# Nanobody substitutions against a Streptomyces winged helix-turn-helix protein

The target was a winged helix-turn-helix domain-containing protein from an unclassified Streptomyces, possibly just one domain of it.

Target: MGRTRAAVLHAIATHPGCNTAELAAVLGIGPSGASQHATVLRQAGLVTTLRHRNSAVHTPTSTGLSLLMLHN

Starting nanobody (numbered sequentially, like the target): QVQLQESGGGLEQAGDSLRLSCAASGLTFSTYAMGWFRQAPGKEREFVAYISSNGAFTYYTNSVKGRFTISRDNAKNTVYLQMNSLKPEDTAVYYCARIAPGYYLNRPEAYDYWGQGTQVTVSS

Backbone model:
């Protein structure tokens, strides 16, 4: 997983239930970039995205959280 | 200034339970994920448990799964570690810590503020 996608996953795992604008703010990037990264993580099964009204909220899956752990 | 203070450590017998607390001051506690680490004599500090900022997601090192429970009360700016079925190998100084930007959640380098620690000793 690339550094950018790892940082996005980390932000979602530490701020579960964040919307895309909040995610963008945590990462210091634009909302369209945050949305694109969240979509890739969702398609990879690392996050779940739910729509609430006019916003999307993101949470990690168990697989996504496990990738943020160093295993030996 | 951010301060974390652990409490609740003590001397226990194997099979006993103990609850640790970590009180935070000088920070917006509810916006930070938190972790518990421990350090036994002569060993490196090791990850114990992780909790997300809203408490919805937790993760445990394998040796404590099913025995330890991390929780938080954001109204009291406090994170807890409930330790059940204690074993002598749980003997260590226990530290709480606040997440920093990073990648791995179970590495000490991912945490930017640390408490002073509380000693837990478990005899057989």
């Amino acid at each position: 997983m690339g550094r950018t996608r790892a940082a996005v996953l980390h932000a979602i795992a530490t701020h579960p239930g964040c919307n895309t604008a909040e995610l963008a703010a945590v990462l210091g990037i634009g909302p369209s970039g945050a949305s694109q990264h969240a979509t890739v993580l969702r398609q990879a099964g690392l996050v779940t995205t739910l729509r609430h009204r006019n916003s999307a909220v993101h949470t990690p899956t168990s697989t996504g959280l496990s990738l943020l752990m160093l295993h030996n | 200034q951010v301060q974390l203070q652990e409490s609740g450590g003590g001397l226990e017998q194997a099979g006993d339970s103990l609850r640790l607390s970590c009180a935070a001051s000088g920070l917006t506690f509810s916006t930070y994920a938190m972790g518990w680490f421990r350090q036994a004599p002569g060993k490196e500090r090791e990850f114990v448990a992780y909790i997300s900022s809203n408490g919805a997601f937790t993760y445990y090192t394998n040796s404590v799964k099913g025995r330890f429970t991390i929780s938080r009360d954001n109204a009291k700016n406090t994170v807890y570690l409930q330790m059940n079925s204690l074993k002598p190998e749980d003997t260590a100084v226990y530290y709480c810590a606040r997440i920093a930007p990073g990648y791995y959640l179970n590495r000490p380098e991912a945490y930017d503020y640390w408490g002073q620690g509380t000693q837990v000793t478990v005899s057989s």

All structures and effects on binding here came from computer prediction, not from experiments.

## CDR2 and the target surface around Thr14

The first design carried Y50F in the nanobody's CDR2, and predicted affinity increased. Tyr50 had hydrogen-bonded to the backbone of target Ala13. Phe50, which lacks the hydroxyl, rested against target Thr14 instead, while binder Phe57 gained contact with target Leu65. A nonpolar fit seemed to be worth more here than the hydrogen bond. This design became the incumbent, the one to beat and the parent of the next.

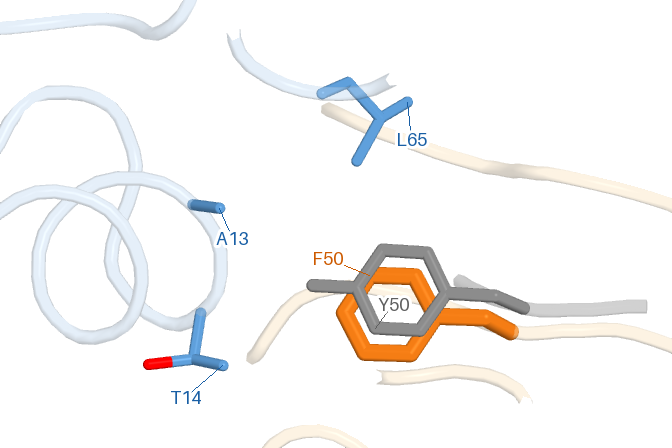
Y50F with target Ala13, Thr14 and Leu65, showing the old side chain in gray, the new one in orange and target residues in blue. Throughout, dashed lines are the polar contacts of just the one model drawn; the text counts only contacts that most of the models share.

T58Y, also in CDR2, decreased predicted affinity. Thr58 had no consistent contact with the target, and the much larger Tyr58 only grazed target Leu65. Meanwhile, binder Phe57 lost its hold on that leucine, so the ring may have unsettled its neighbor for little return. Thr58 stayed.

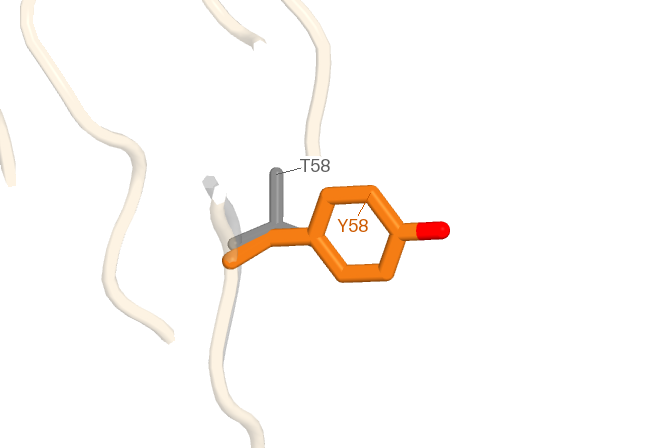
T58Y, with no target residue close enough to be drawn.

## CDR3 and the target's terminal segments

Pairing T31S in CDR1 with Y103F in CDR3 increased predicted affinity. Ser31 kept the backbone hydrogen bond that Thr31 had made to target His15. Tyr103 had touched target Met1, Ala6 and Leu68 and hydrogen-bonded to the Leu67 backbone; Phe103 lay against these same residues without the bond. A plain ring plausibly suited so nonpolar a patch, but the two substitutions could not be credited separately. Both entered the incumbent.

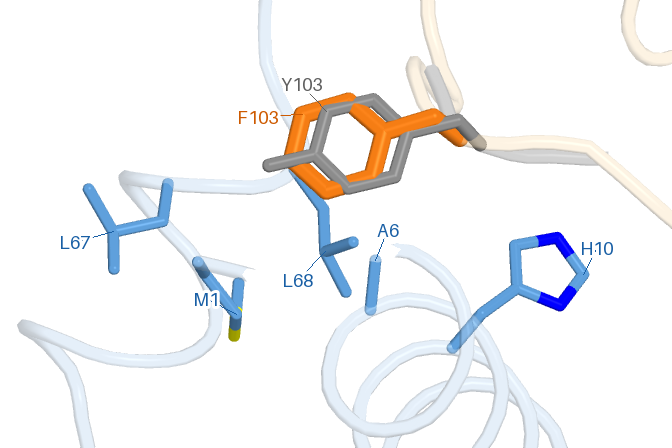
Y103F with target Met1, Ala6, His10, Leu67 and Leu68.

With Y104Q, predicted affinity decreased. Tyr104 had covered target Met69 and Leu70, whereas Gln104 left them and made a backbone hydrogen bond to target His10. Binder Phe103 also traded Met1, Leu67 and Leu68 for Arg3, and binder Ile99 picked up His10 and Thr14. A polar amide was probably a poor partner for the greasy methionine and leucine, and Tyr104 was retained.

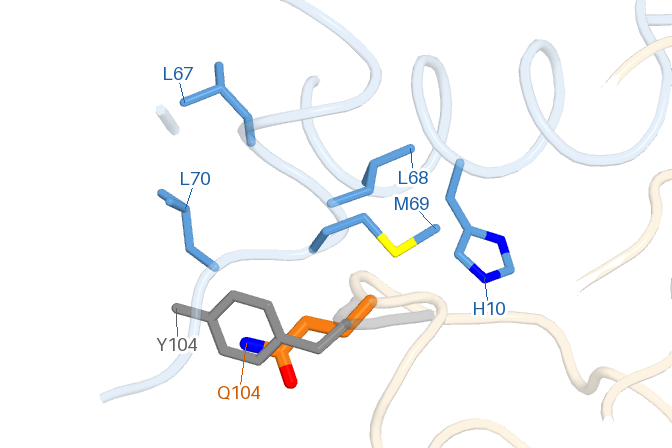
Y104Q with target His10, Leu67, Leu68, Met69 and Leu70.

Next came L105R, which decreased predicted affinity sharply. Leu105 had nestled against target Leu68 and Met69, with a main-chain hydrogen bond to Leu68. The arginine design could not be placed reliably on the target, leaving no new contacts to interpret. The likely problem was a long, charged side chain in a hydrophobic site. The substitution was dropped.

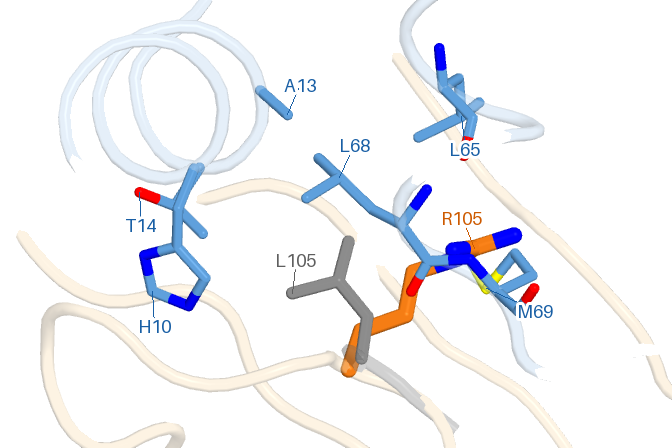
L105R laid onto the earlier design's pose, with target His10, Ala13, Thr14, Leu65, Leu68 and Met69.

F103I decreased predicted affinity relative to the incumbent. Phe103 had spanned target Met1, Ala6, Leu67 and Leu68, but Ile103 reached only Ala6. Elsewhere, binder Tyr104 gained Leu68 and binder Ala56 lost Pro16. Being hydrophobic was apparently not enough, perhaps because isoleucine is short and branches close to the backbone. Phe103 remained.

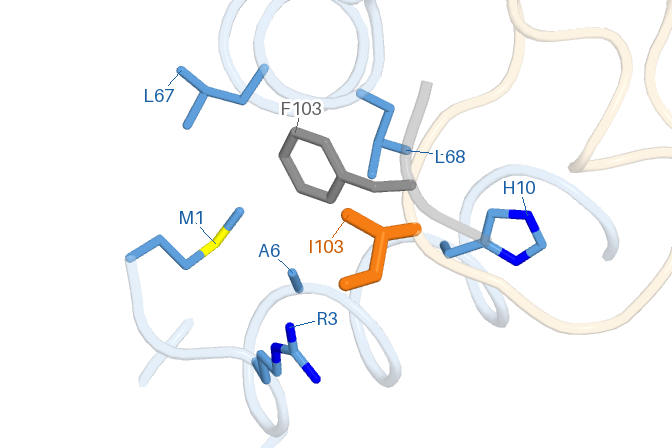
F103I with target Met1, Arg3, Ala6, His10, Leu67 and Leu68.

## The target's Pro16, Leu65 and Met69 surfaces

Predicted affinity increased with F57I in CDR2. In the incumbent, Phe57 had touched target Pro16, Thr59 and Pro60. Ile57 kept both prolines and exchanged Thr59 for Leu65, which binder Tyr59 now contacted too, although binder Ala56 lost Pro16. The compact side chain may have let this stretch of CDR2 settle better against the leucine. This design took over as the incumbent.

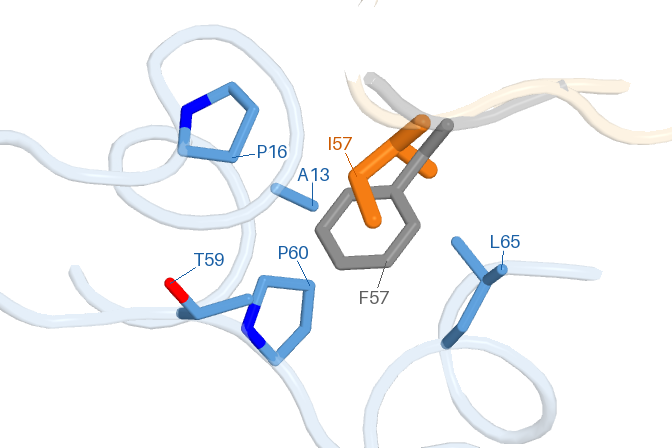
F57I with target Ala13, Pro16, Thr59, Pro60 and Leu65.

The following design combined F50P in CDR2 with N106V in CDR3, and predicted affinity decreased steeply. Phe50 had leaned on target Thr14, while Asn106 had touched target Met69 and Leu70 and hydrogen-bonded to the Leu70 backbone. No trustworthy arrangement of the new complex emerged. Proline can disrupt a strand, and valine has no side-chain hydrogen-bonding group, so either might have contributed. Neither was kept.

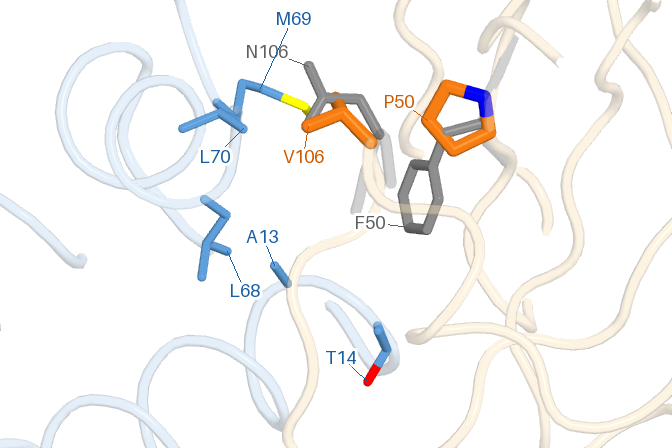
F50P and N106V laid onto the earlier design's pose, with target Ala13, Thr14, Leu68, Met69 and Leu70.

Y104I left predicted affinity about the same. Tyr104 had by now been touching target Leu68, Met69 and Leu70, and Ile104 held only Leu70. Set beside the glutamine result, this suggested that hydrophobic character mattered more here than an aromatic ring or broad coverage. With no clear gain, the incumbent kept its tyrosine.

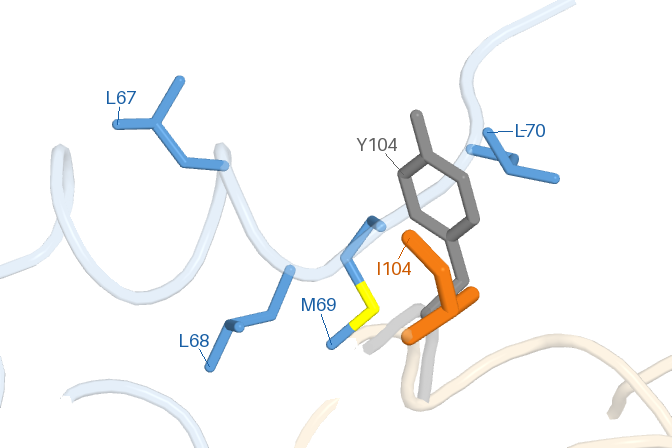
Y104I with target Leu67, Leu68, Met69 and Leu70.

For F103E, the result was a decrease in predicted affinity. Glu103 retained target Ala6 but gave up the ring's contacts with Met1, Leu67 and Leu68, and it formed no salt bridge with nearby Arg3. Binder Ile99 gained His10 and Thr14, and binder Leu105 gained His10, without making up the difference. A carboxylate probably suited this nonpolar patch poorly, and the design was set aside.

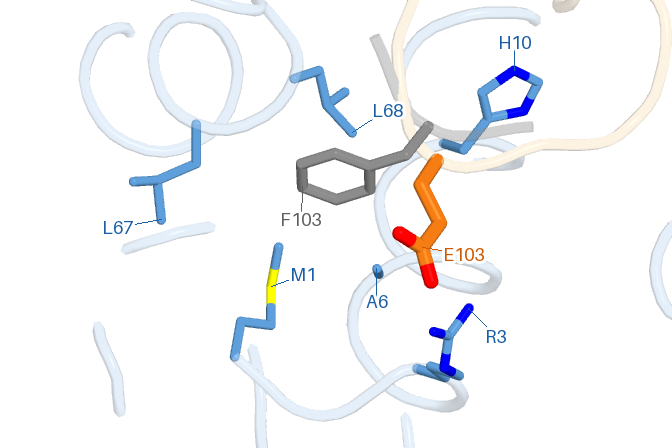
F103E with target Met1, Arg3, Ala6, His10, Leu67 and Leu68.

Substituting I57P brought a large decrease in predicted affinity. Pro57 touched the same target residues as Ile57, namely Pro16, Pro60 and Leu65, but its neighbors changed. Binder Ser53 lost its main-chain hydrogen bond with Thr14, Asn54 lost its bond to the Pro16 backbone, and Ser52 swapped contact with Thr14 for a bond to the Ala13 backbone. Proline's rigid backbone probably distorted CDR2, so Ile57 stayed.

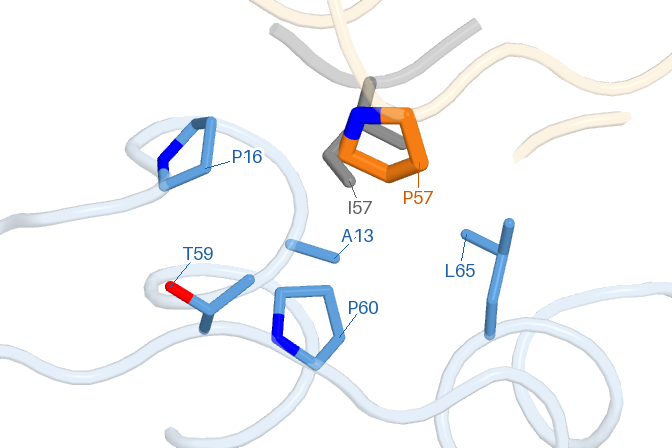
I57P with target Ala13, Pro16, Thr59, Pro60 and Leu65.

## Binder position 53 and the CDR3 aromatics

Together, S53Q in CDR2 and Y104W in CDR3 made no appreciable difference to predicted affinity. Gln53 preserved the main-chain pairing with target Thr14, but replaced the serine's additional bond to that backbone with contact against target His15. Trp104 covered target Leu68, Met69 and Leu70 as the tyrosine had. Both substitutions looked tolerable, though opposing effects could have canceled. The incumbent stood.

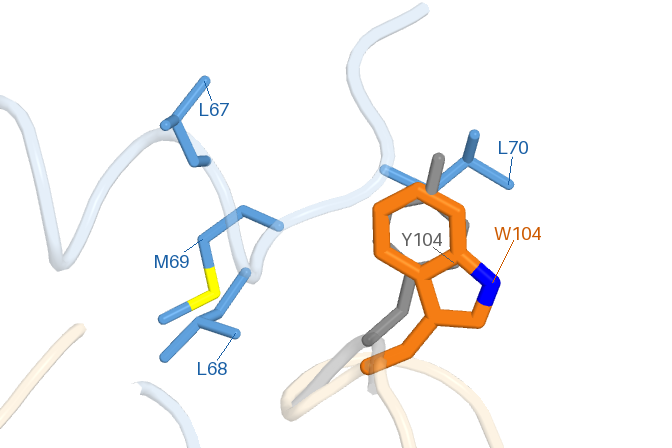
Y104W with target Leu67, Leu68, Met69 and Leu70.

When S53L was paired with F103Y, predicted affinity decreased. Like glutamine, Leu53 kept the main-chain bond to target Thr14, lost the serine's extra bond and touched His15. Tyr103 held Ala6 but left Met1, Leu67 and Leu68, hydrogen-bonding to target Arg3 instead. Binder Ser31 also lost its bond to His15. The result fitted a preference for phenylalanine at 103, but Leu53 could equally have been responsible. Both were discarded.

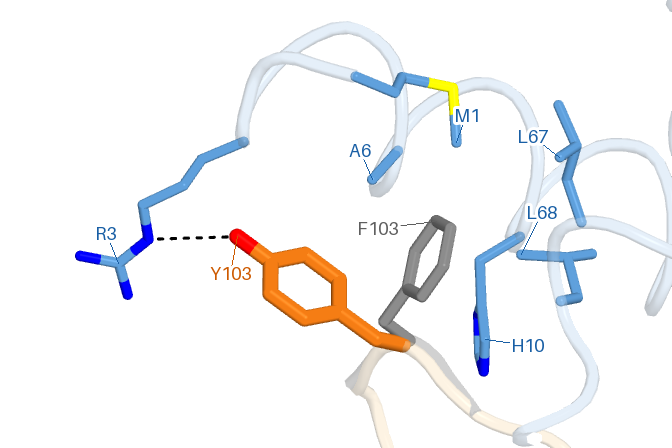
F103Y with target Met1, Arg3, Ala6, His10, Leu67 and Leu68.

Predicted affinity held roughly steady with F103M and Y104F. Of the target residues that Phe103 had touched, Met103 kept only Ala6. Phe104 retained the tyrosine's Met69 and Leu70 but not Leu68, and binder Leu105 gained His10. The contacts did not explain why this design fared better than the Ile103 one; methionine's flexibility or the accompanying Phe104 may have helped. It did not displace the incumbent.

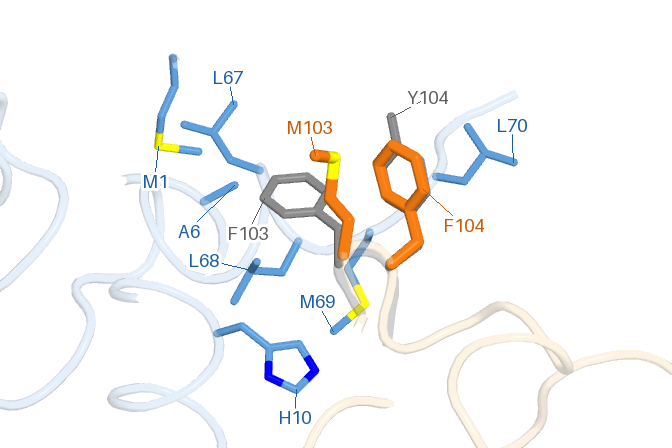
F103M and Y104F with target Met1, Ala6, His10, Leu67, Leu68, Met69 and Leu70.

A design with F50Q and S53F, both in CDR2, showed a pronounced decrease in predicted affinity. Phe50 and Ser53 had both engaged target Thr14, by nonpolar contact and hydrogen bonding respectively. Once they were replaced, the model found no dependable binding position. Losing the ring at 50, crowding the loop at 53, or both could account for this. Neither substitution went forward.

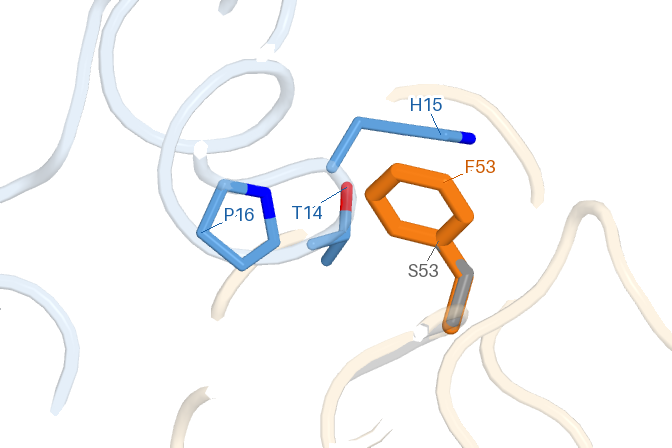
S53F laid onto the earlier design's pose, with target Thr14, His15 and Pro16.

## CDR3 along the target's C-terminal tail

N106V, this time alone, decreased predicted affinity. Val106 lost the asparagine's contact and hydrogen bond with target Leu70 and merely brushed Met69 and Asn72. Binder Phe103 shifted from Met1 and Leu67 to Arg3, and binder Tyr59 lost Leu65. Because this decrease was milder than with the earlier pair, F50P had probably added damage of its own. Asn106 was retained.

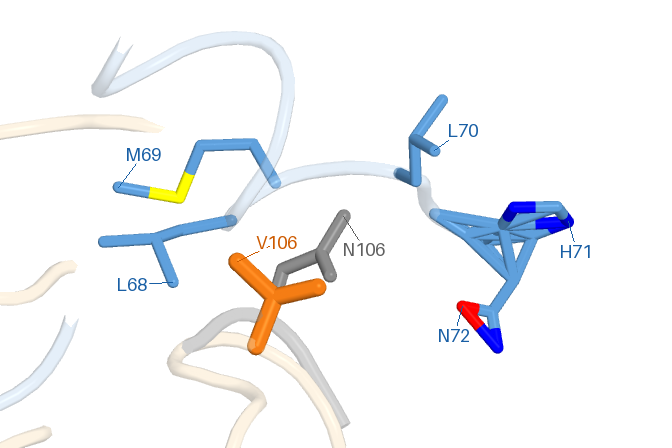
N106V with target Leu68, Met69, Leu70, His71 and Asn72.

With N106S, predicted affinity decreased. Ser106 touched target Met69 and hydrogen-bonded to its backbone, but no longer reached Leu70 as Asn106 had. Binder Phe103 lost Met1, Leu67 and Leu68, while binder Phe50 gained Met69. Polarity alone seemed insufficient, and asparagine's longer reach to the Leu70 backbone may have been what counted. The incumbent was unchanged.

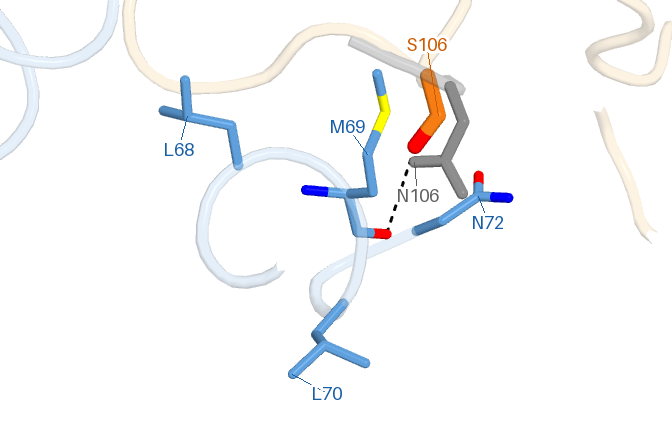
N106S with target Leu68, Met69, Leu70 and Asn72.

R107P had essentially no effect on predicted affinity and was not adopted. Pro107 lay against target Leu70 just as Arg107 had, suggesting that the charge was dispensable. Binder Ile99 gained His10 and Thr14, while Phe103 exchanged Met1, Leu67 and Leu68 for Arg3. That shift carried no net penalty here, a reason not to blame it alone for the earlier decreases.

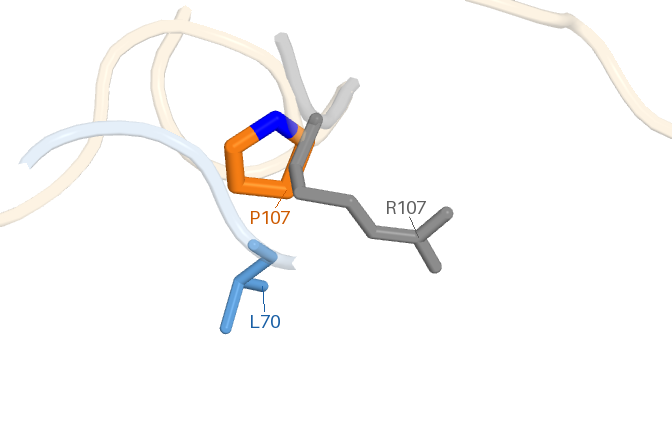
R107P with target Leu70.

## The whole interface and what the target wants

The best design overall was the incumbent established by F57I, carrying T31S, Y50F, F57I and Y103F. Its predicted affinity was greatly increased over the starting nanobody's, and its interface was modelled with confidence.

Final nanobody: QVQLQESGGGLEQAGDSLRLSCAASGLTFSSYAMGWFRQAPGKEREFVAFISSNGAITYYTNSVKGRFTISRDNAKNTVYLQMNSLKPEDTAVYYCARIAPGFYLNRPEAYDYWGQGTQVTVSS

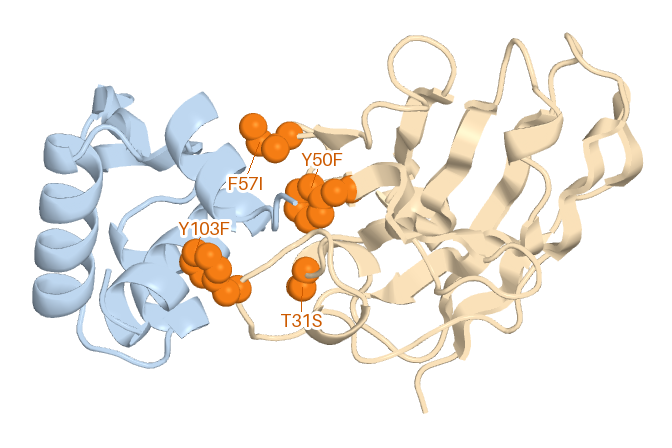
The whole final complex, with the target in pale blue, the binder in pale orange and the side chains that differ from the start as orange spheres.

Around target Thr14, His15 and Pro16, the predictions favored backbone hydrogen bonds bordered by nonpolar contacts. Binder Ser31, Ser53 and Asn54 supplied the bonds, while Ala33, Phe50 and Ser52 surrounded Thr14. Phenylalanine was preferred to tyrosine at 50, and isoleucine to phenylalanine at 57, where it bridged target Pro16, Pro60 and Leu65 beside binder Tyr59.

From target Leu67 to Leu70, the predictions favored a largely hydrophobic CDR3. Leu105 combined nonpolar contact with main-chain pairing to Leu68, and Asn106 outperformed valine and serine, apparently by reaching the Leu70 backbone. Position 103 did well with phenylalanine, which also reached target Met1 and Ala6, although methionine was tolerated alongside Phe104. Position 104 accepted varied hydrophobic side chains, and 107 accepted proline.

The predictions argued against charge at binder positions 103 and 105, isoleucine at 103, glutamine at 104, tyrosine at 58 and proline at 57. Proline or glutamine at 50 and leucine or phenylalanine at 53 were also suspect, though they appeared only in paired substitutions. Overall, the models favored well-fitted nonpolar side chains that left the hydrogen bonds to the target's Thr14, Pro16, Leu68 and Leu70 backbone intact.